Side-chain swaps in a minibinder against Mini-ribonuclease 3

The target, Mini-ribonuclease 3 from Clostridia: MAAGLNDYLNDRFGIEGKDIRTYSPLTLAYIGDAIFDVIIRSILVNKGNTAVNNLHKRASQVVKAQTQAAFVKVLMDDLTEEEADYYRRGRNSKPHTKAKNATTMDYLEATGFEAVIGFLYLTDNMDRACELVAKGIERLELDILK

The starting design, an 85-residue minibinder: HNDDDDDERERRRARRALRRVYRDLYEFARDEGGIPAEEFRRLFEDFKRQQGLGDDYTEDDVDRLGKRFLRYLMMIIEERRRQQQ

A model of the two together, with the target as the first chain:
């Protein structure tokens, strides 16, 4: 996405963007959830020629929290220091949350991942966001391009 | 071919997933936010209704609900902490 959708929307609707540092981490994850979904669905729609029901199933497997947590795991060393900071803030402000179950841990990790994607989107860095997604798809060997 | 049996198994898995998500997120809400069980139940049921989760849902529906509800819980916990300062 070379045109910078965020920039276009702000211009089209007369919105002056805010300093990125003023967004709460949960707001970043909120928009990042949608942006990641758009990336994955765009790949599936443009690559595939299958029925909508199959597209939904395949998209769901990639955007679910467990898979997003796996994205973080294989991408951690590739994050810049700034990206890692947004991941940590989105995951939880406290370094050692006492998440005693895998379900909550996956959701927290997914929130951290989506905060990074939201940060990159709102700062018009979609080339970087897509680079991270592509690396994750490759390293997790996801069957998204078949 | 057993389409009815497959649908019933899928619904049972979804219900089990929802119960697990409910319990696991309640533990989080209690431990991190001090949210009592009655309040958590109201928050969860209201959120479920807001998201349009009916009686016929899939495991994917549950995953999406749970991820978003945790986010909502974190917002509530943060707001309560801010009000106590």
């Amino acid at each position: 996405m070379a045109a910078g959708l965020n920039d276009y929307l702000n211009d089209r609707f007369g919105i002056e963007g805010k300093d990125i540092r003023t967004y709460s981490p949960l707001t970043l994850a909120y928009i990042g959830d949608a942006i990641f979904d758009v990336i994955i669905r765009s790949i599936l729609v443009n690559k595939g020629n299958t029925a909508v029901n199959n597209l939904h199933k395949r998209a769901s497997q990639v955007v679910k929290a467990q898979t997003q947590a796996a994205f973080v795991k294989v991408l951690m060393d590739d994050l810049t220091e700034e990206e890692a900071d947004y991941y940590r803030r989105g995951r939880n402000s406290k370094p050692h949350t006492k998440a005693k179950n895998a379900t909550t841990m996956d959701y927290l990790e997914a929130t951290g991942f989506e905060a990074v994607i939201g940060f990159l989107y709102l700062t018009d860095n979609m080339d970087r966001a897509c680079e991270l997604v592509a690396k994750g798809i490759e390293r997790l060997e996801l069957d998204i391009l078949k | 071919h057993n389409d009815d049996d497959d649908d019933e198994r899928e619904r049972r898995r979804a219900r089990r997933a929802l119960r697990r998500v409910y319990r696991d997120l309640y533990e989080f809400a209690r431990d991190e936010g001090g949210i009592p069980a009655e309040e958590f139940r109201r928050l969860f049921e209201d959120f479920k209704r807001q998201q349009g989760l009916g009686d016929d849902y899939t495991e994917d529906d549950v995953d999406r609900l749970g991820k978003r509800f945790l986010r909502y819980l974190m917002m509530i916990i943060e707001e309560r902490r801010r009000q106590q300062q």

The site is mostly helical. It includes a hydrophobic patch (target L26, Y107 and L108), acidic residues (D33, D37 and E114), a stretch from H56 to Q68, and a polar loop running through N92, T97 and N101 toward T103 and T104. The binder's helix 1 lies along the loop side, while its helix 3 crosses the rest. All structures here, and every gain, loss or tie, come from computation and have not been measured. Each variant is made from the running best and compared with it.

1. How does D24G/D60F compare with the starting design? Result: It ranks higher and becomes the running best. In helix 3, binder D60 rests only against target S60, whereas the phenylalanine ring spreads over H56, S60, V63 and K64. In helix 1, glycine gives up the hydrogen bonds of binder D24 to target N101, T103 and T104. The broader packing plausibly outweighs that loss, though this variant alone cannot separate the swaps.

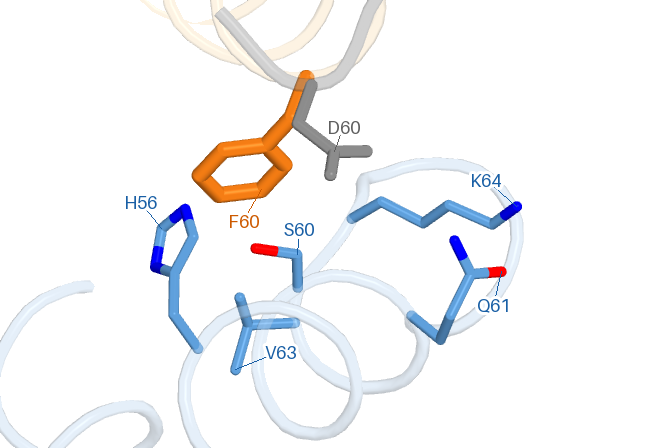
D60F beside target H56, S60, V63 and K64, with the old side chain gray, the new one orange and target residues blue. Throughout, dashed lines are the polar contacts of just the one model drawn; some don't hold up in repeat predictions, and the text doesn't count them.

2. What does D6E/F28Y do? Result: The pair is predicted to stabilize the complex, and both swaps are carried forward. Binder position 6 has no lasting target contact with either side chain. Further along helix 1, F28 lies against target T97, T104 and L108; tyrosine keeps the T104 contact and hydrogen bonds to N92. A hydroxyl on the ring seems suited to this polar edge, although a contribution from D6E cannot be excluded.

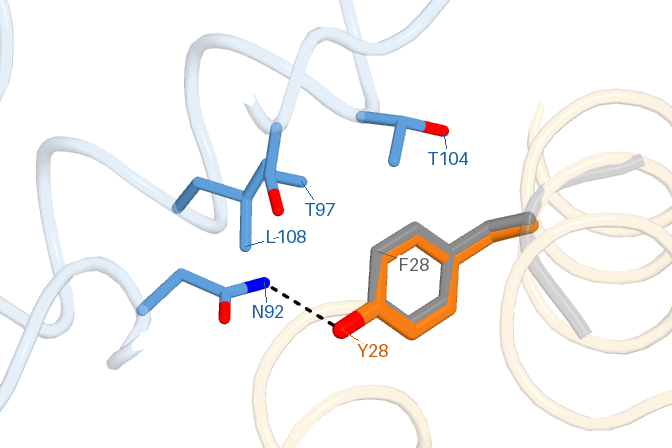
F28Y with target N92, T97, T104 and L108.

3. What follows from G24D, which restores the starting residue? Result: The variant ranks higher. Glycine only grazes the target, while aspartate fits against N101 and T103 and hydrogen bonds to both, which probably secures helix 1. Nearby, binder L25 regains target Y107 and binder E27 bonds to N101, though binder Y28 loses its bond to N92. The running best is now the start plus D6E/F28Y/D60F.

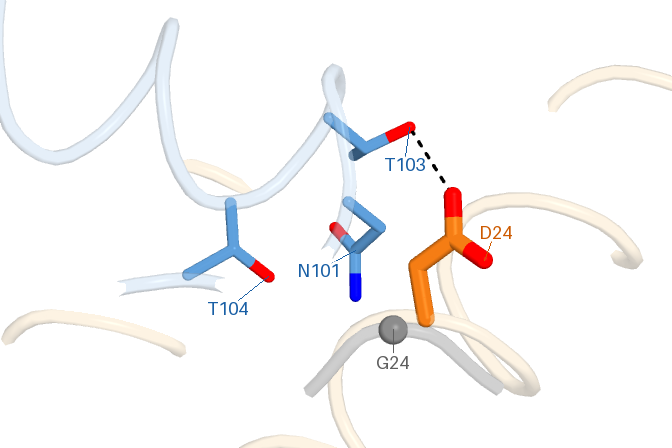
G24D with target N101, T103 and T104.

4. Where does K67M/R81H rank? Result: About level, so the running best stays. Binder K67, in helix 3, forms salt bridges with target D33 and E114 and a hydrogen bond with Q68; methionine retains only the packing against Y107. Binder R64 picks up a salt bridge to D33 and moves clear of the like-charged target R41, which may compensate. Binder position 81 makes no steady contact either way.

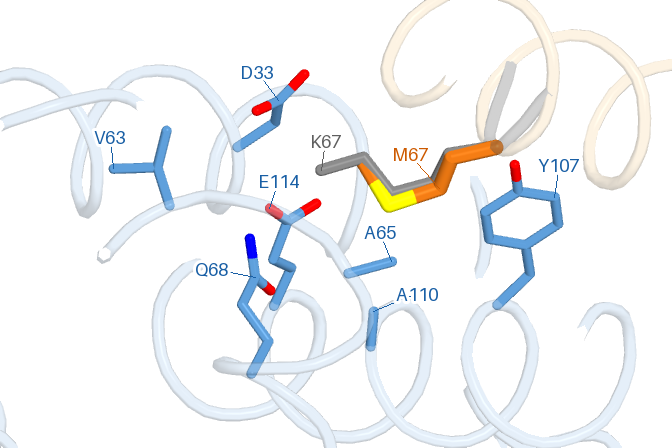
K67M with target D33, Q68, Y107 and E114.

5. How does V21L/E32R, in helix 1, fare? Result: It ranks far lower and is dropped. Leucine at binder position 21 meets target Y107 more fully than valine does, but arginine at 32 only skims N92 and T97, where glutamate rests on T97. Binder D24 also loses its backbone hydrogen bond to target N101. A positive charge may suit this lysine-rich loop poorly, or the larger leucine may shift the helix; neither swap is isolated.

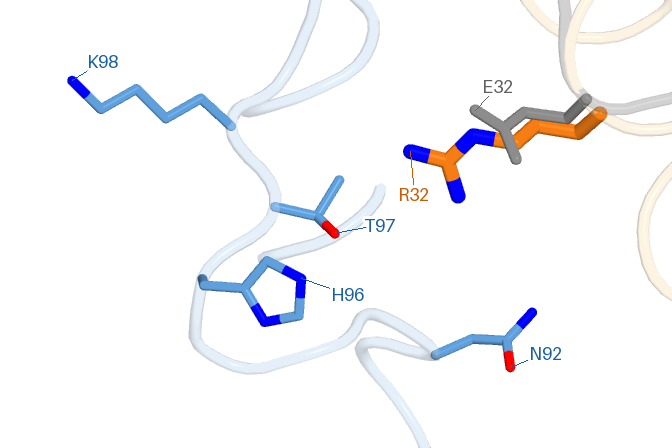
E32R with target N92, H96, T97 and K98.

6. What is the effect of G66V in helix 3? Result: It is predicted to destabilize the complex greatly. Valine presses against target Y107, which glycine hardly reaches. Meanwhile binder L25 loses Y107, and binder D24 and E27 lose their hydrogen bonds to target N101. Although helix 3 gains polar contacts, the branched side chain appears to crowd the space around Y107 at the expense of helix 1.

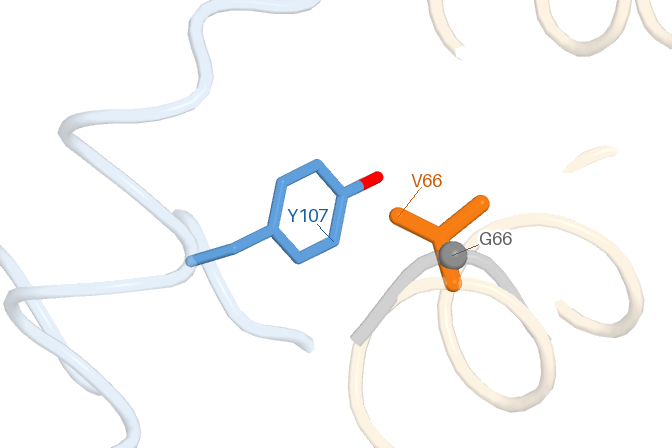
G66V with target Y107.

7. What happens with D63V? Result: The variant ranks far lower. Binder D63, in helix 3, lies against target K64 and hydrogen bonds to the backbone of A65. A valine side chain can neither accept that bond nor complement the lysine's charge. This is a likely cause, but the variant cannot be placed reliably on the target, so its contacts are unknown.

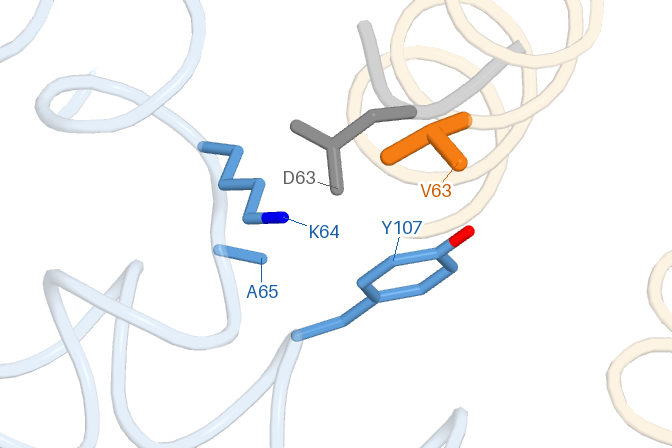
D63V with target K64, A65 and Y107.

8. How does the reversal F60D compare? Result: It ranks lower, and F60 stays. Aspartate hydrogen bonds to target S60 but gives up the ring's contacts with target H56 and V63. This single swap shows that phenylalanine is favored here in its own right, probably because covering a broad surface is worth more than a hydrogen bond that water could also supply.

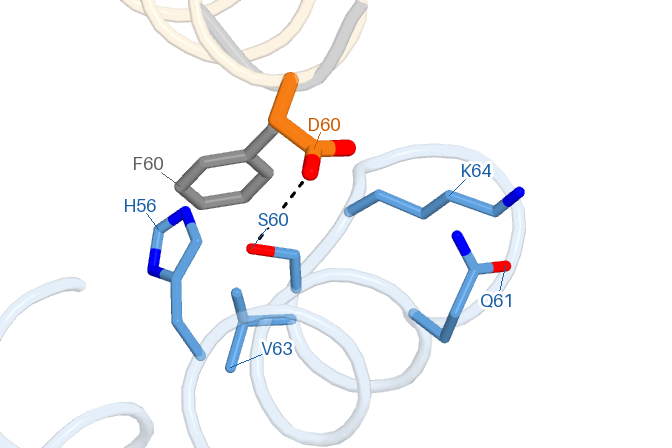
F60D with target H56, S60, V63 and K64.

9. What does D63F/M75F do in helix 3? Result: A large destabilization of the complex is predicted. Binder F63 makes a backbone hydrogen bond with target Y107, but the aspartate's contacts with K64 and A65 are gone. Binder position 75 only brushes target L26 with either side chain. The swaps come together, yet D63V makes position 63 the likelier source of the loss.

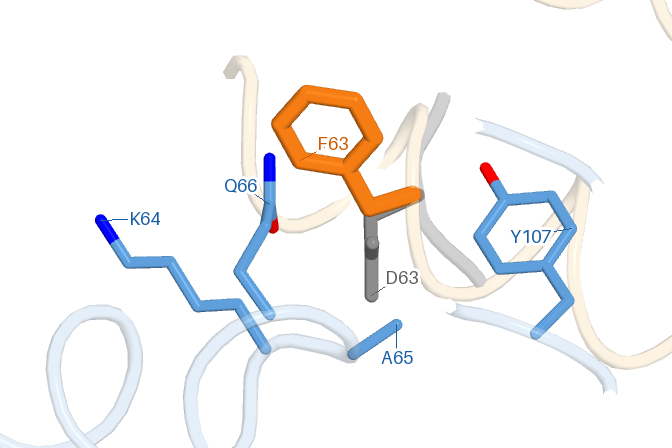
D63F with target K64, A65, Q66 and Y107.

10. Where does R81T rank? Result: About the same as the running best, which is retained. Neither arginine nor threonine holds a steady target contact from this position near the end of binder helix 3. That would explain why shortening the side chain and removing its charge makes so little difference.

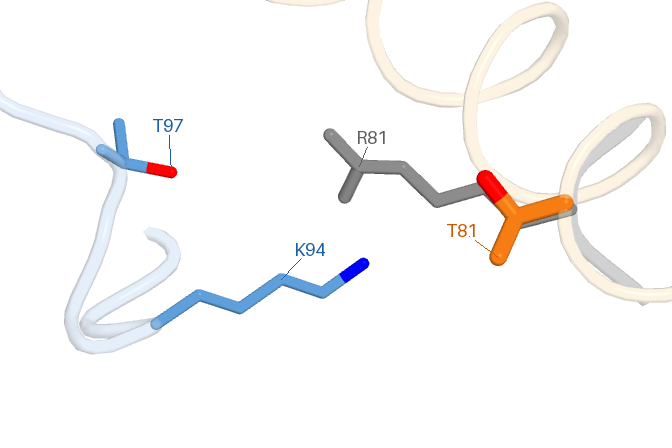
R81T with target K94 and T97.

11. How does D63I/R81Y fare? Result: It ranks far lower. Binder I63 trades the contacts with target K64 and A65 for a backbone hydrogen bond with Y107, while binder Y81 just reaches target K94. Since position 81 tolerates other swaps, the missing aspartate is the more probable cause, consistent with the valine and phenylalanine variants.

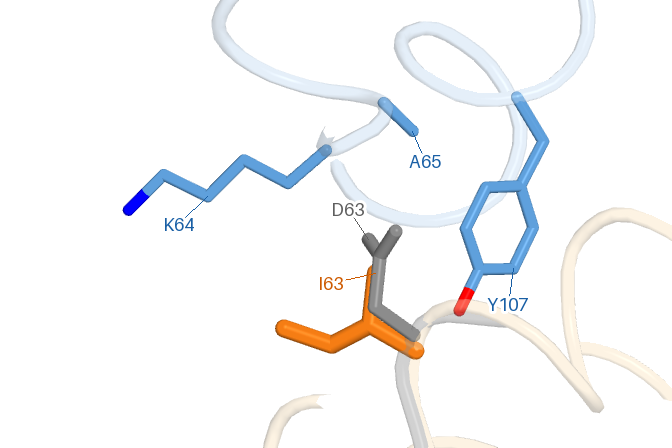
D63I with target K64, A65 and Y107.

12. What comes of the charge reversal D7R? Result: The predicted stability of the complex is essentially unchanged, and the swap is not kept. Binder position 7 sits early in helix 1, away from the target, and neither side chain makes a lasting contact. Its charge appears to matter little at that distance.

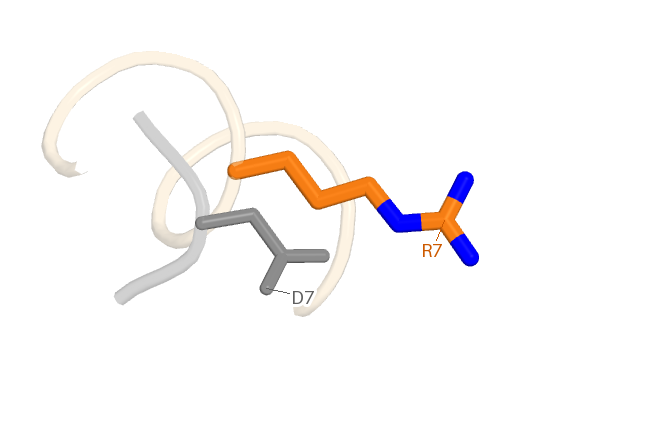
D7R, with no target residue close enough to draw.

13. How does D24S/F60E compare? Result: This variant ranks lower. Binder S24 still touches target T103 and makes a backbone hydrogen bond with T104, but lacks the aspartate's bonds to N101 and T103. Binder E60 reaches only target S60, leaving H56 and V63 uncovered. Both losses agree with the single swaps in variants 3 and 8, though their shares here are unknown.

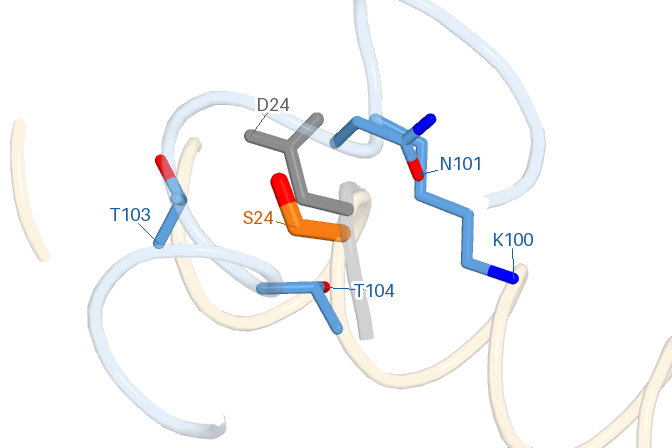
D24S with target K100, N101, T103 and T104.

14. What is the effect of E32N/R71L? Result: It is predicted to destabilize the complex severely, and no dependable binding arrangement emerges. In the running best, binder R71 extends from helix 3 to touch target L26, hydrogen bond to T111 and pair with E114, while binder E32 rests on target T97. Leucine cannot replace those polar bonds, which may explain the drop. However, both variants that alter E32 rank far lower, so R71L cannot take sole blame.

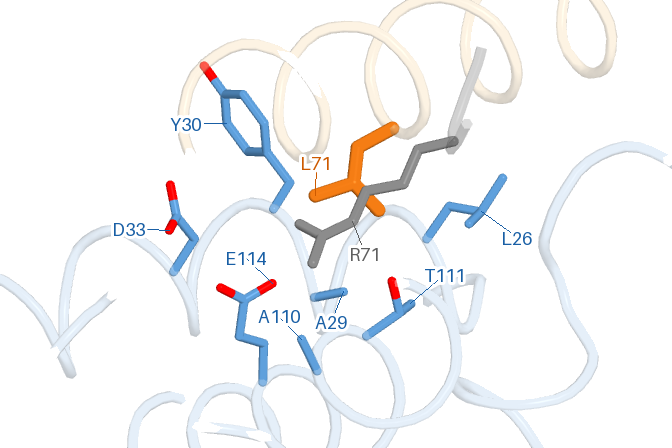
R71L with target L26, D33, T111 and E114.

15. Where does L25V/M75G rank? Result: Roughly even, leaving the running best in place. Valine at binder position 25, in helix 1, still packs against target Y107, and binder V21 closes in on the same ring. At position 75, methionine and glycine alike have only marginal contact with target L26. Both side chains apparently can shrink because the packing around Y107 survives.

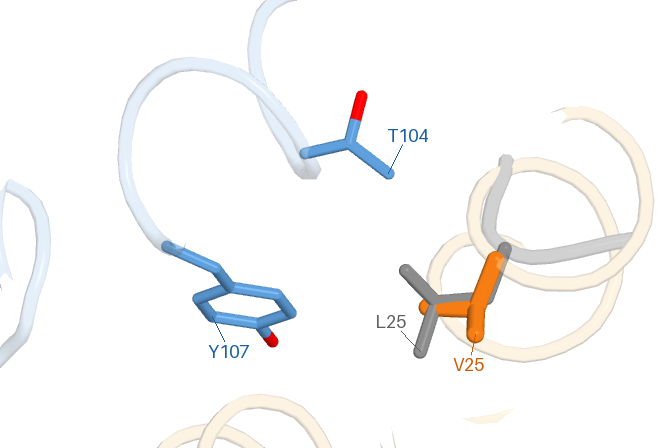
L25V with target T104 and Y107.

16. What about L25A? Result: It ranks far lower. Binder L25 sits against target Y107, whereas alanine makes no steady target contact. Taken with the valine variant, this suggests that position 25 needs a hydrophobic side chain long enough to reach the tyrosine ring, and that a lone methyl group falls short.

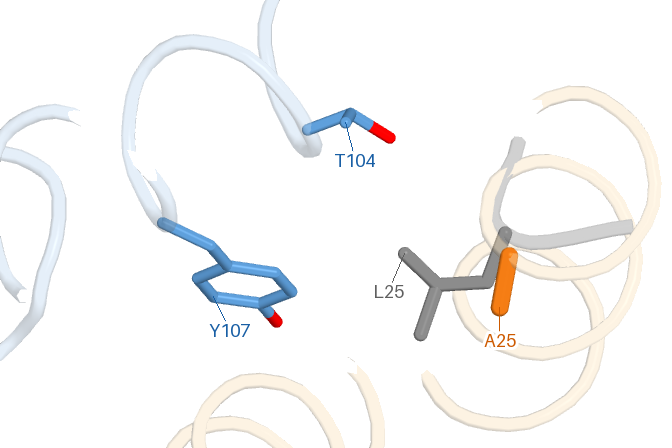
L25A with target T104 and Y107.

17. What follows from D24N/G66D? Result: The variant ranks far lower, with no trustworthy placement on the target. Asparagine removes the charge from binder position 24, beside target N101 and T103, and aspartate adds bulk and charge at binder position 66, beside Y107. Crowding at 66 would agree with G66V, but there are no new contacts to confirm it, and either swap may contribute.

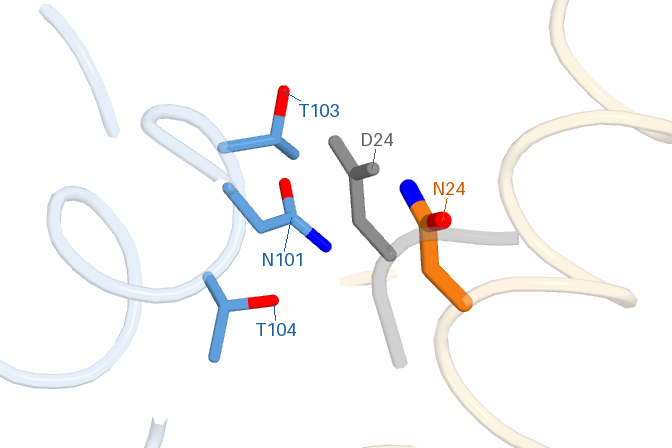
D24N with target N101, T103 and T104.

18. How does D63V/G66M fare? Result: It is predicted to destabilize the complex greatly, and its modelled position is too uncertain to yield contacts. The swaps remove the binder carboxylate that bonds to the backbone of target A65 and put a long side chain next to Y107. D63V alone already ranks far lower, so the methionine's own effect cannot be judged.

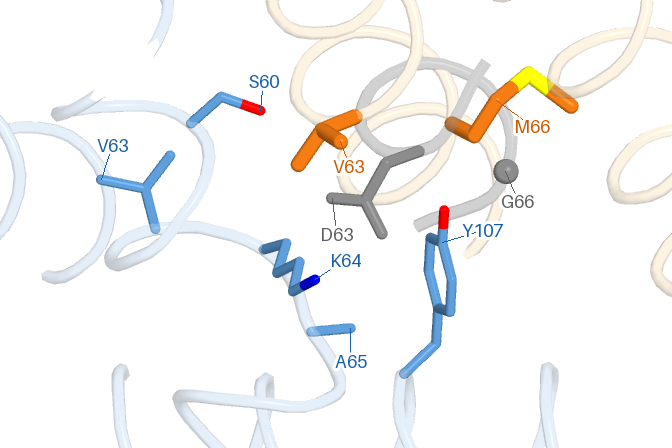
D63V/G66M with target S60, V63, K64, A65 and Y107.

The overall best is variant 3, which carries D6E/F28Y/D60F, ranks far higher than the start and has a confidently predicted interface: HNDDDEDERERRRARRALRRVYRDLYEYARDEGGIPAEEFRRLFEDFKRQQGLGDDYTEFDVDRLGKRFLRYLMMIIEERRRQQQ

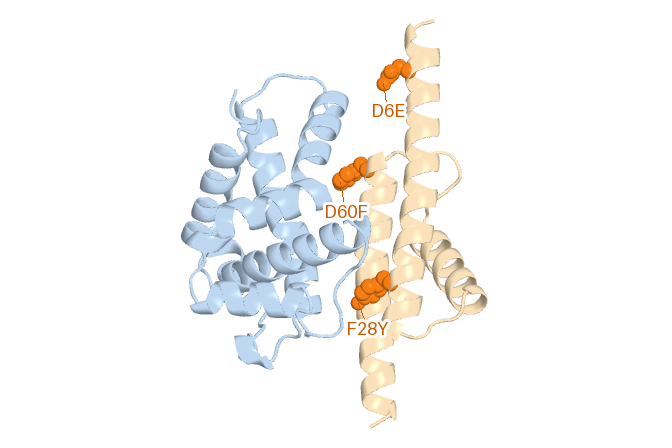
The whole final complex, with the target pale blue, the binder pale orange and the side chains that differ from the start as orange spheres.

On binder helix 3, the predictions favor phenylalanine over an acidic residue at 60, covering target H56, S60 and V63. They also favor aspartate at 63, bonded to the backbone of target A65, and glycine at 66, leaving room for target Y107. Binder L70 and M74 cover the hydrophobic patch and binder R64 pairs with target D37, though none of them is varied. Binder K67 and R71 also meet the target's acidic residues. K67 appears replaceable, while the case for R71 rests on a paired swap.

On binder helix 1, the predictions favor aspartate at 24 for target N101 and T103, and a hydrophobic side chain at 25, such as leucine or valine, that reaches Y107. Tyrosine at 28 and glutamate at 32 are favored beside the polar loop, with support only from paired swaps. Binder positions 7, 75 and 81 tolerate change. The swaps to avoid, by these predictions, are hydrophobic residues at 63, added bulk at 66, and any that trim 24 or 25 until it no longer reaches the target.